Editing a nanobody against a RelE/ParE family toxin

The surface covered by this nanobody was a largely helical face, mixing hydrophobic and polar side chains, on a type II toxin-antitoxin system RelE/ParE family toxin from Bacteroidia.

Target sequence: MAKFKIEWSVEARSDLMYILEFYIKQNGTVTYSIKLNSEINKSIRLLSKNPYLGILTDYDSIRTFIRGDYQIIYEIFDQLILIIMIWDCRRNPKDKVIDKRIQ

Starting nanobody: QVQLQESGGGLVQAGGSLRLSCAASGSSSIILITGWYRQAPGKQRELLASILNLGTAKYADSVKDRFTISRDNAKNTVYLQINSLKPEDTAVYYCNSLVLREGGEVEDYWGQGTQVTVSS

Every structure and outcome described here was computed, so each statement about binding is a prediction. Numbering runs sequentially along each chain and follows no antibody scheme.

At the outset, the binder's CDR1 lay against target M17 and I24, CDR2 reached M17, E21, I24 and K25, and CDR3 covered V30, I34 and N37. Each round edited the binder and was judged against the reference, meaning the best design up to that point.

Round 1 tried L32Y in CDR1, which was predicted to be damaging. The leucine had rested against target M17 and I24, whereas the tyrosine variant could not be placed reliably on the toxin. A rigid ring may have been too bulky there, and the starting design remained the reference.

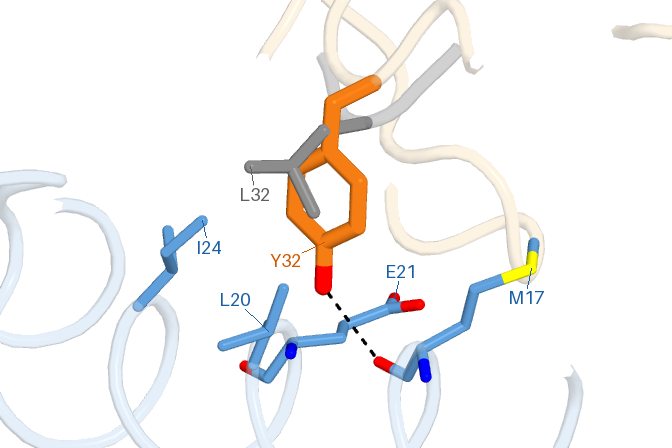
L32Y beside target M17, L20, E21 and I24, with the old side chain gray, the new one orange and target residues blue. These views use one predicted model apiece and draw its polar contacts as dashes; the description keeps to bonds found in a majority of the models.

In round 2, L54G in CDR2 was predicted to be highly advantageous and became the reference. The leucine had pressed against target E21 and hydrogen-bonded to it through the backbone, while glycine only grazed it. Binder L52 lost E21 and T56 lost K25, but I33 gained target I24, and L100 gained L16 and a backbone hydrogen bond to R13. Removing a greasy side chain from beside a carboxylate perhaps let the whole nanobody settle differently.

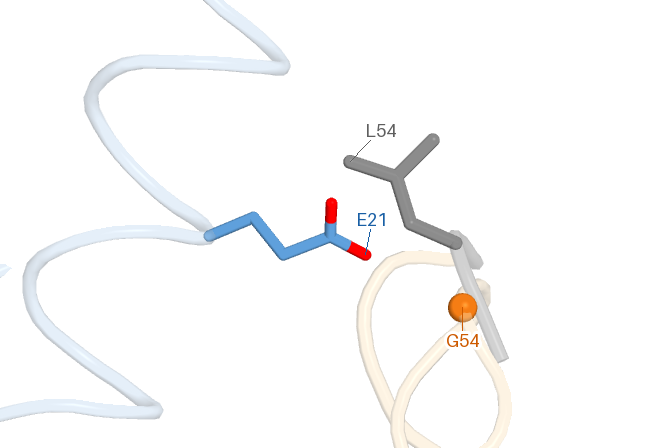
L54G beside target E21.

V106A, in round 3, was predicted to be severely damaging. This CDR3 valine had touched target I34 and N37, with a backbone hydrogen bond to the latter, and alanine kept only I34. CDR2 recovered some contact with M17 and E21, but the new contacts of binder I33 and L100 disappeared. The valine's extra methyl groups probably helped hold the loop in register.

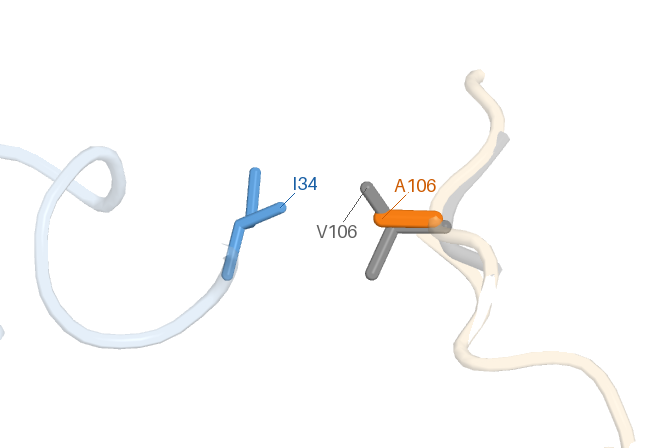
V106A near target I34, with the old binder laid onto the new pose.

Round 4 brought E105Q in CDR3, with a damaging predicted effect. The glutamate had lain against target N41 and formed a salt bridge with R45, whereas glutamine merely brushed N37 and N41. Binder R101 gained a backbone hydrogen bond to R13, but V106 lost I34. As the two side chains are similar in size, the missing charge was the likely cause.

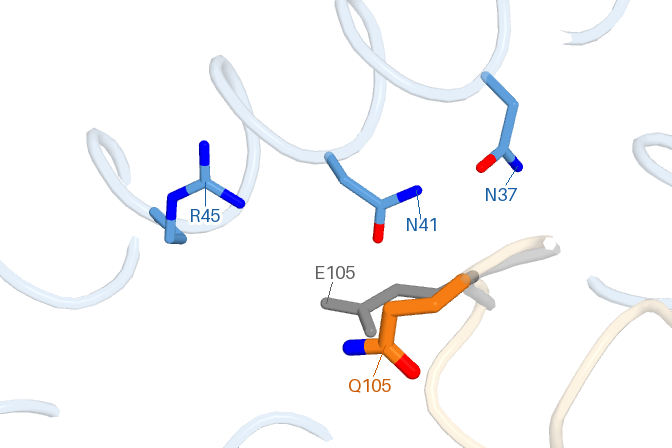
E105Q with target N37, N41 and R45.

L52Y followed in round 5 and was predicted to be very damaging. The CDR2 leucine had sat against target I24 and K25, whose long aliphatic stem makes a reasonable hydrophobic partner. With tyrosine, no dependable binding arrangement emerged, suggesting too little room for the ring.

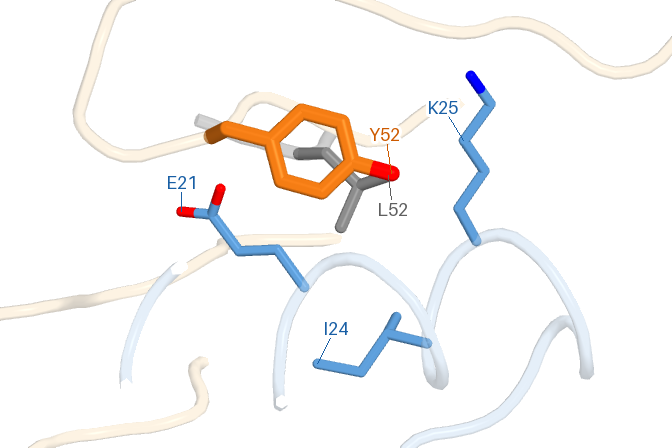
L52Y alongside target E21, I24 and K25.

For L100I in round 6, the prediction was strongly damaging. The CDR3 leucine had contacted target L16 and M17, with its backbone bonded to R13, but isoleucine met N37 instead. Binder I33 also lost I24, G103 lost W8 and E105 lost N41. The two residues are isomers, so branching closer to the backbone may have been enough to unsettle the loop.

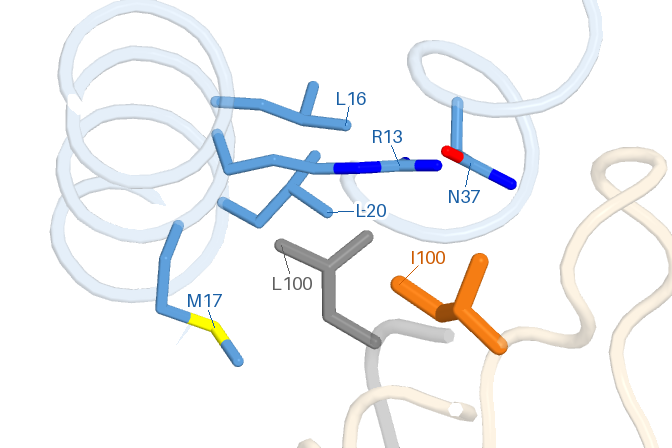
L100I among target R13, L16, M17, L20 and N37.

Round 7 introduced G103I in CDR3, predicted to be heavily damaging. Glycine had made a backbone hydrogen bond to target W8, on a strand, while isoleucine only skimmed W8 and N41. Binder E105 and V106 came away from N41 and I34. A beta-branched residue restricts the backbone and may not have suited this bend.

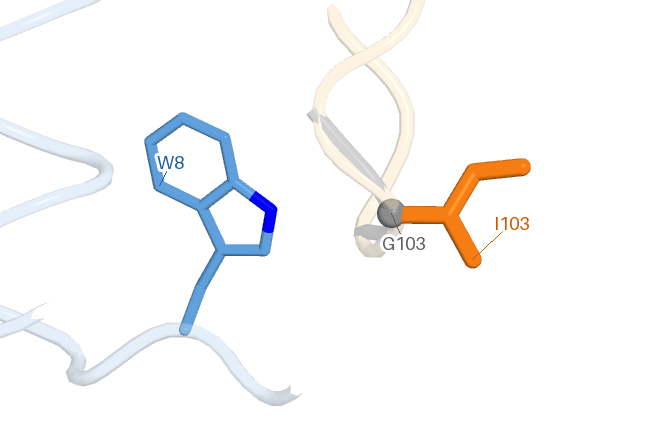
G103I next to target W8.

K58N, the CDR2 edit of round 8, was predicted to be tolerated, and the reference stayed unchanged. The lysine had only glanced off target G28, in a loop, and asparagine found no consistent partner. This position on the rim apparently contributed little.

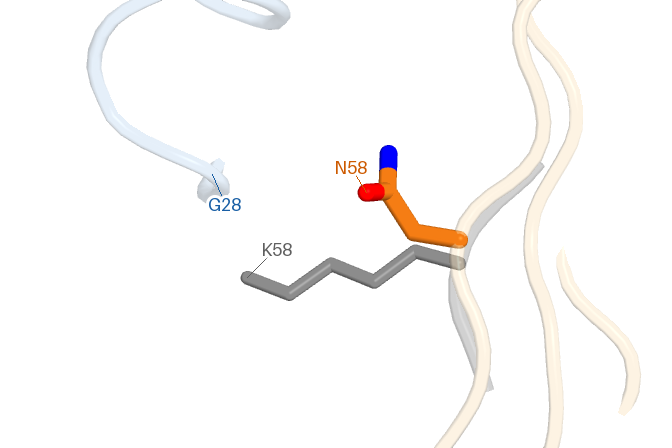
K58N near target G28.

Round 9 combined L32F/L52F/G104N, which was predicted to be severely damaging. Binder L32 had contacted target M17 and L20, L52 had covered I24 and K25, and the G104 backbone had bonded to N37 and N41. The variant's placement was too uncertain to interpret. No single edit could be blamed, although the rings at 32 and 52 echoed the earlier tyrosines.

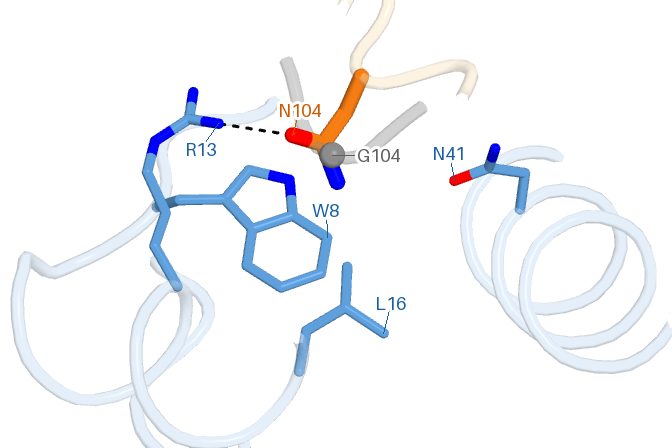
G104N, one of the round's edits, with target W8, R13, L16 and N41.

In round 10, I33L/L98F/D108T was predicted to be advantageous, and all three edits entered the reference. In CDR3, L98 had touched target V30 and I34, and phenylalanine extended this to I24 and S33. Binder I33 had rested on I24, while leucine only brushed I24 and V30; position 108 had no regular partner before or after. G54 gained a backbone hydrogen bond to E21, and E105 lost N41. Fuller coverage of a hydrophobic patch by the ring was a plausible explanation, but no edit was tested alone.

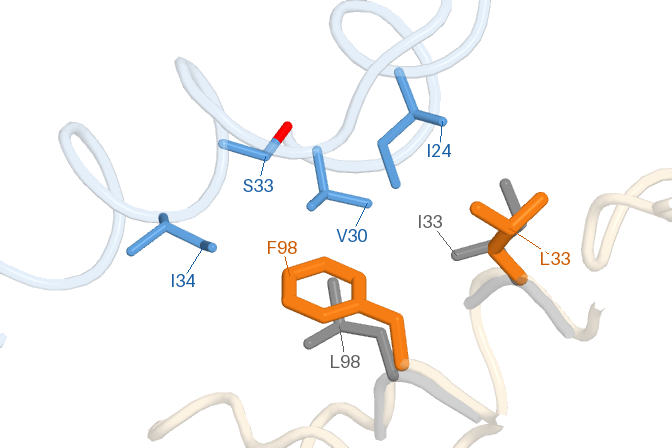
L98F and I33L with target I24, V30, S33 and I34.

Round 11 made L32I, and its predicted effect was advantageous, so it too was carried forward. Leucine had lain against target M17 and L20, and isoleucine shifted to L20 and E21. Binder N53 gained contact with M17 and a backbone hydrogen bond to E21, while L100 gave up its bond to R13. A compact aliphatic side chain of different shape seemingly let CDR1 and CDR2 fit this helix better together.

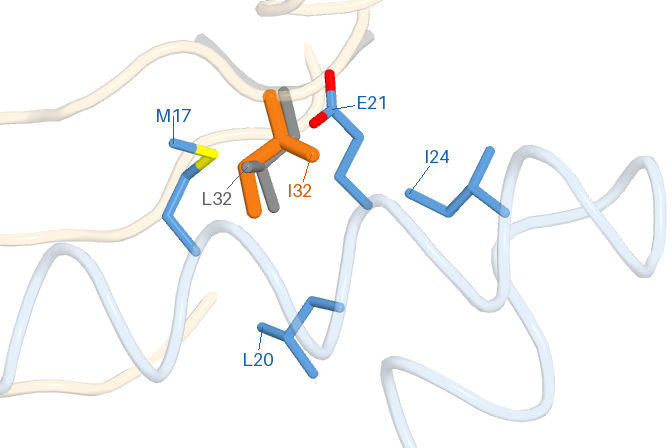
L32I against target M17, L20, E21 and I24.

G103L, in round 12, was predicted to be tolerated and was not adopted. Like glycine, leucine kept the backbone hydrogen bond to target W8. The position could therefore accept a sizeable side chain, which pointed to branching as isoleucine's problem, though the reference had changed in between.

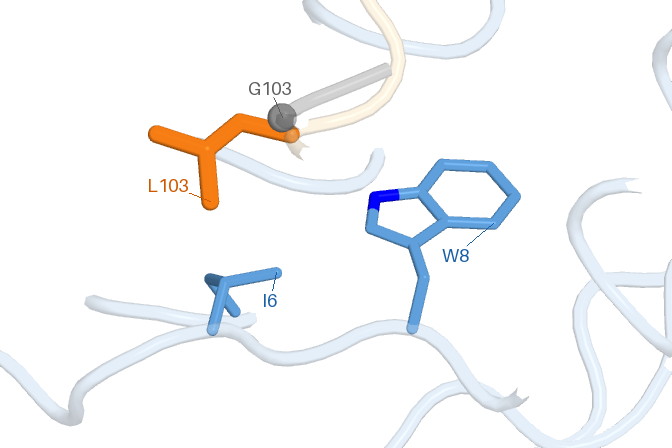
G103L beside target I6 and W8.

Next door, G104L in round 13 was predicted to be damaging. Leucine preserved the glycine's backbone hydrogen bonds to target N37 and N41 and added contacts with W8, R13 and L16. However, binder S28 and I30 both lost R13, and G103 lost W8. The new side chain appeared to win its contacts by displacing more useful ones.

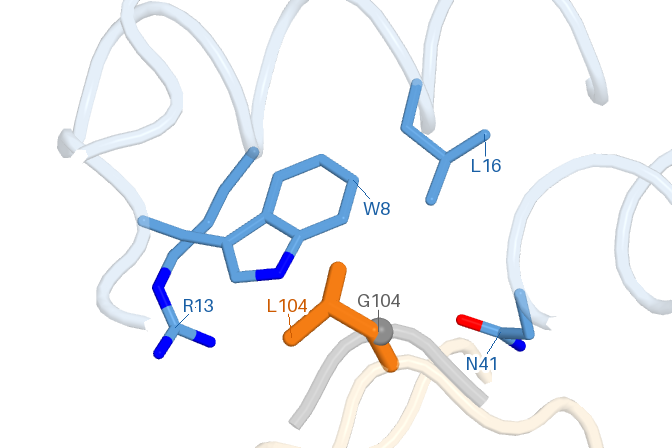
G104L among target W8, R13, L16 and N41.

Round 14 tested L33M in CDR1, which was predicted to be tolerated and left the reference in place. Methionine, like leucine, only lightly touched target I24 and V30. Binder L100 regained its backbone hydrogen bond to R13 without an evident benefit.

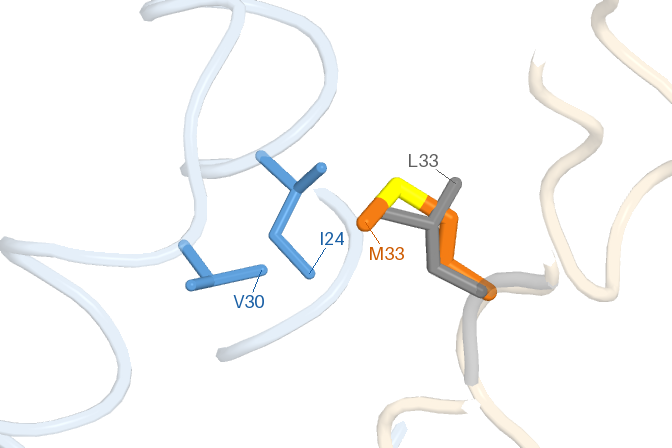
L33M near target I24 and V30.

The combination G54F/F98L/L100I in round 15 was predicted to be highly damaging. F54 kept the backbone hydrogen bond to target E21 and added packing with M17, Y18 and E21. Leucine at 98 surrendered I24 and S33, while I100 retained L16 and M17. Elsewhere, binder T56 lost K25 and V106 lost I34. Each edit ran against an earlier preference, but their separate shares could not be determined.

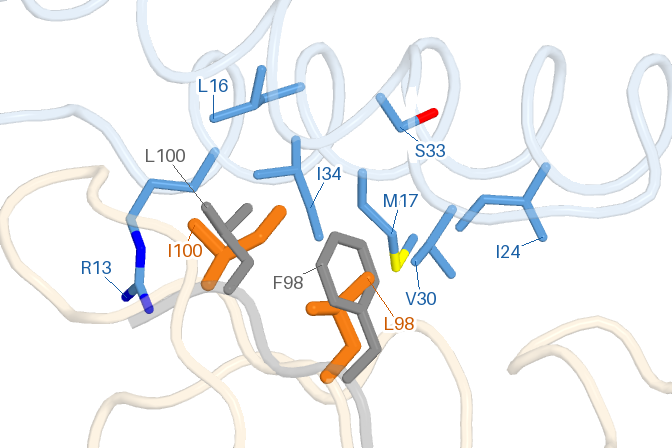
F98L and L100I with target R13, L16, M17, I24, V30, S33 and I34.

With N53R in CDR2, round 16 gave an edit predicted to be tolerated, and the reference held. Arginine matched asparagine in touching target M17 and making a backbone hydrogen bond to E21, and binder L100 and R101 gained backbone bonds to R13. No salt bridge to E21 appeared, which may be why the added charge brought no advantage.

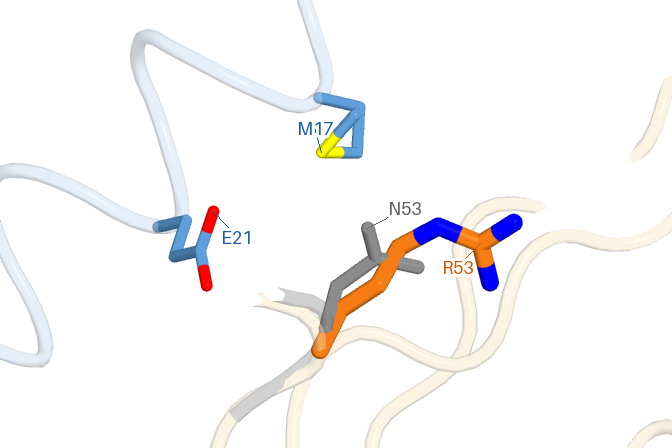
N53R beside target M17 and E21.

Round 17 applied S28G/I30F/L100P, predicted to be very damaging. In CDR1, S28 had made a backbone hydrogen bond to target R13 and I30 had lain against R13 and M17, while L100 in CDR3 had covered L16 and M17. The variant gave no trustworthy model of the complex. Proline could have distorted CDR3, or the ring could have crowded CDR1, but the edits were not separated.

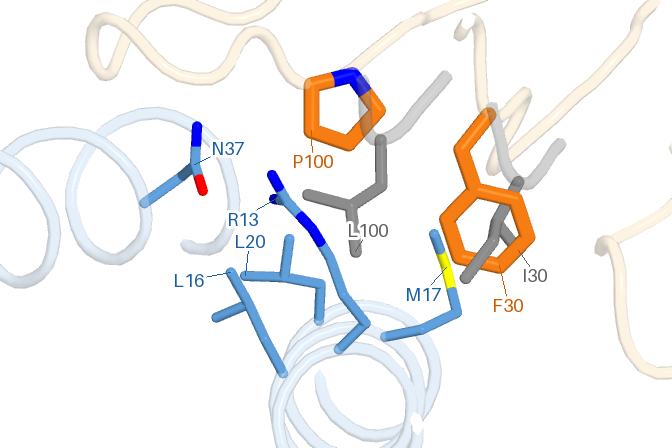
L100P and I30F with target R13, L16, M17, L20 and N37.

The best design overall was the one from round 11, carrying L32I/I33L/L54G/L98F/D108T. It was predicted to be far better than the start, with a confidently modelled interface.

Final nanobody: QVQLQESGGGLVQAGGSLRLSCAASGSSSIIILTGWYRQAPGKQRELLASILNGGTAKYADSVKDRFTISRDNAKNTVYLQINSLKPEDTAVYYCNSFVLREGGEVETYWGQGTQVTVSS

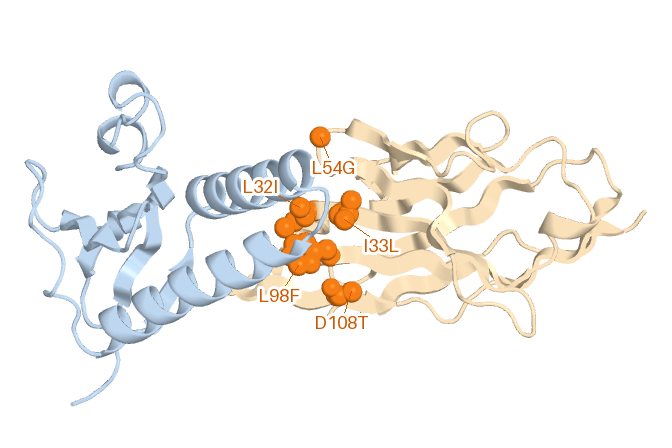
The final complex, with the target pale blue, the binder pale orange and side chains differing from the start as orange spheres.

For this target, the predictions favored closely fitted aliphatic side chains along the helix running from L16 to K25. Binder I30 covered target R13 and M17, I32 met L20 and E21, L52 met E21, I24 and K25, and L100 met L16 and M17. Aromatic rings at 32 or 52 and replacements of L100 appeared only in poorer designs. The ring that was retained, F98, spanned target I24, V30, S33 and I34, and valine was much preferred to alanine at 106, against I34 and N37.

The polar contacts were largely backbone hydrogen bonds, linking binder S28 to target R13, N53 and G54 to E21, G103 to W8, and G104 and V106 to the N37 and N41 region. The predictions favored glycine over leucine at 54 and 104, and avoiding isoleucine at 103. They also favored glutamate at 105, although its salt bridge to target R45 was not among the final contacts. Positions 33, 53 and 58 accepted the single substitutions tried. Throughout, extra bulk looked worthwhile only where it left neighbouring contacts largely intact.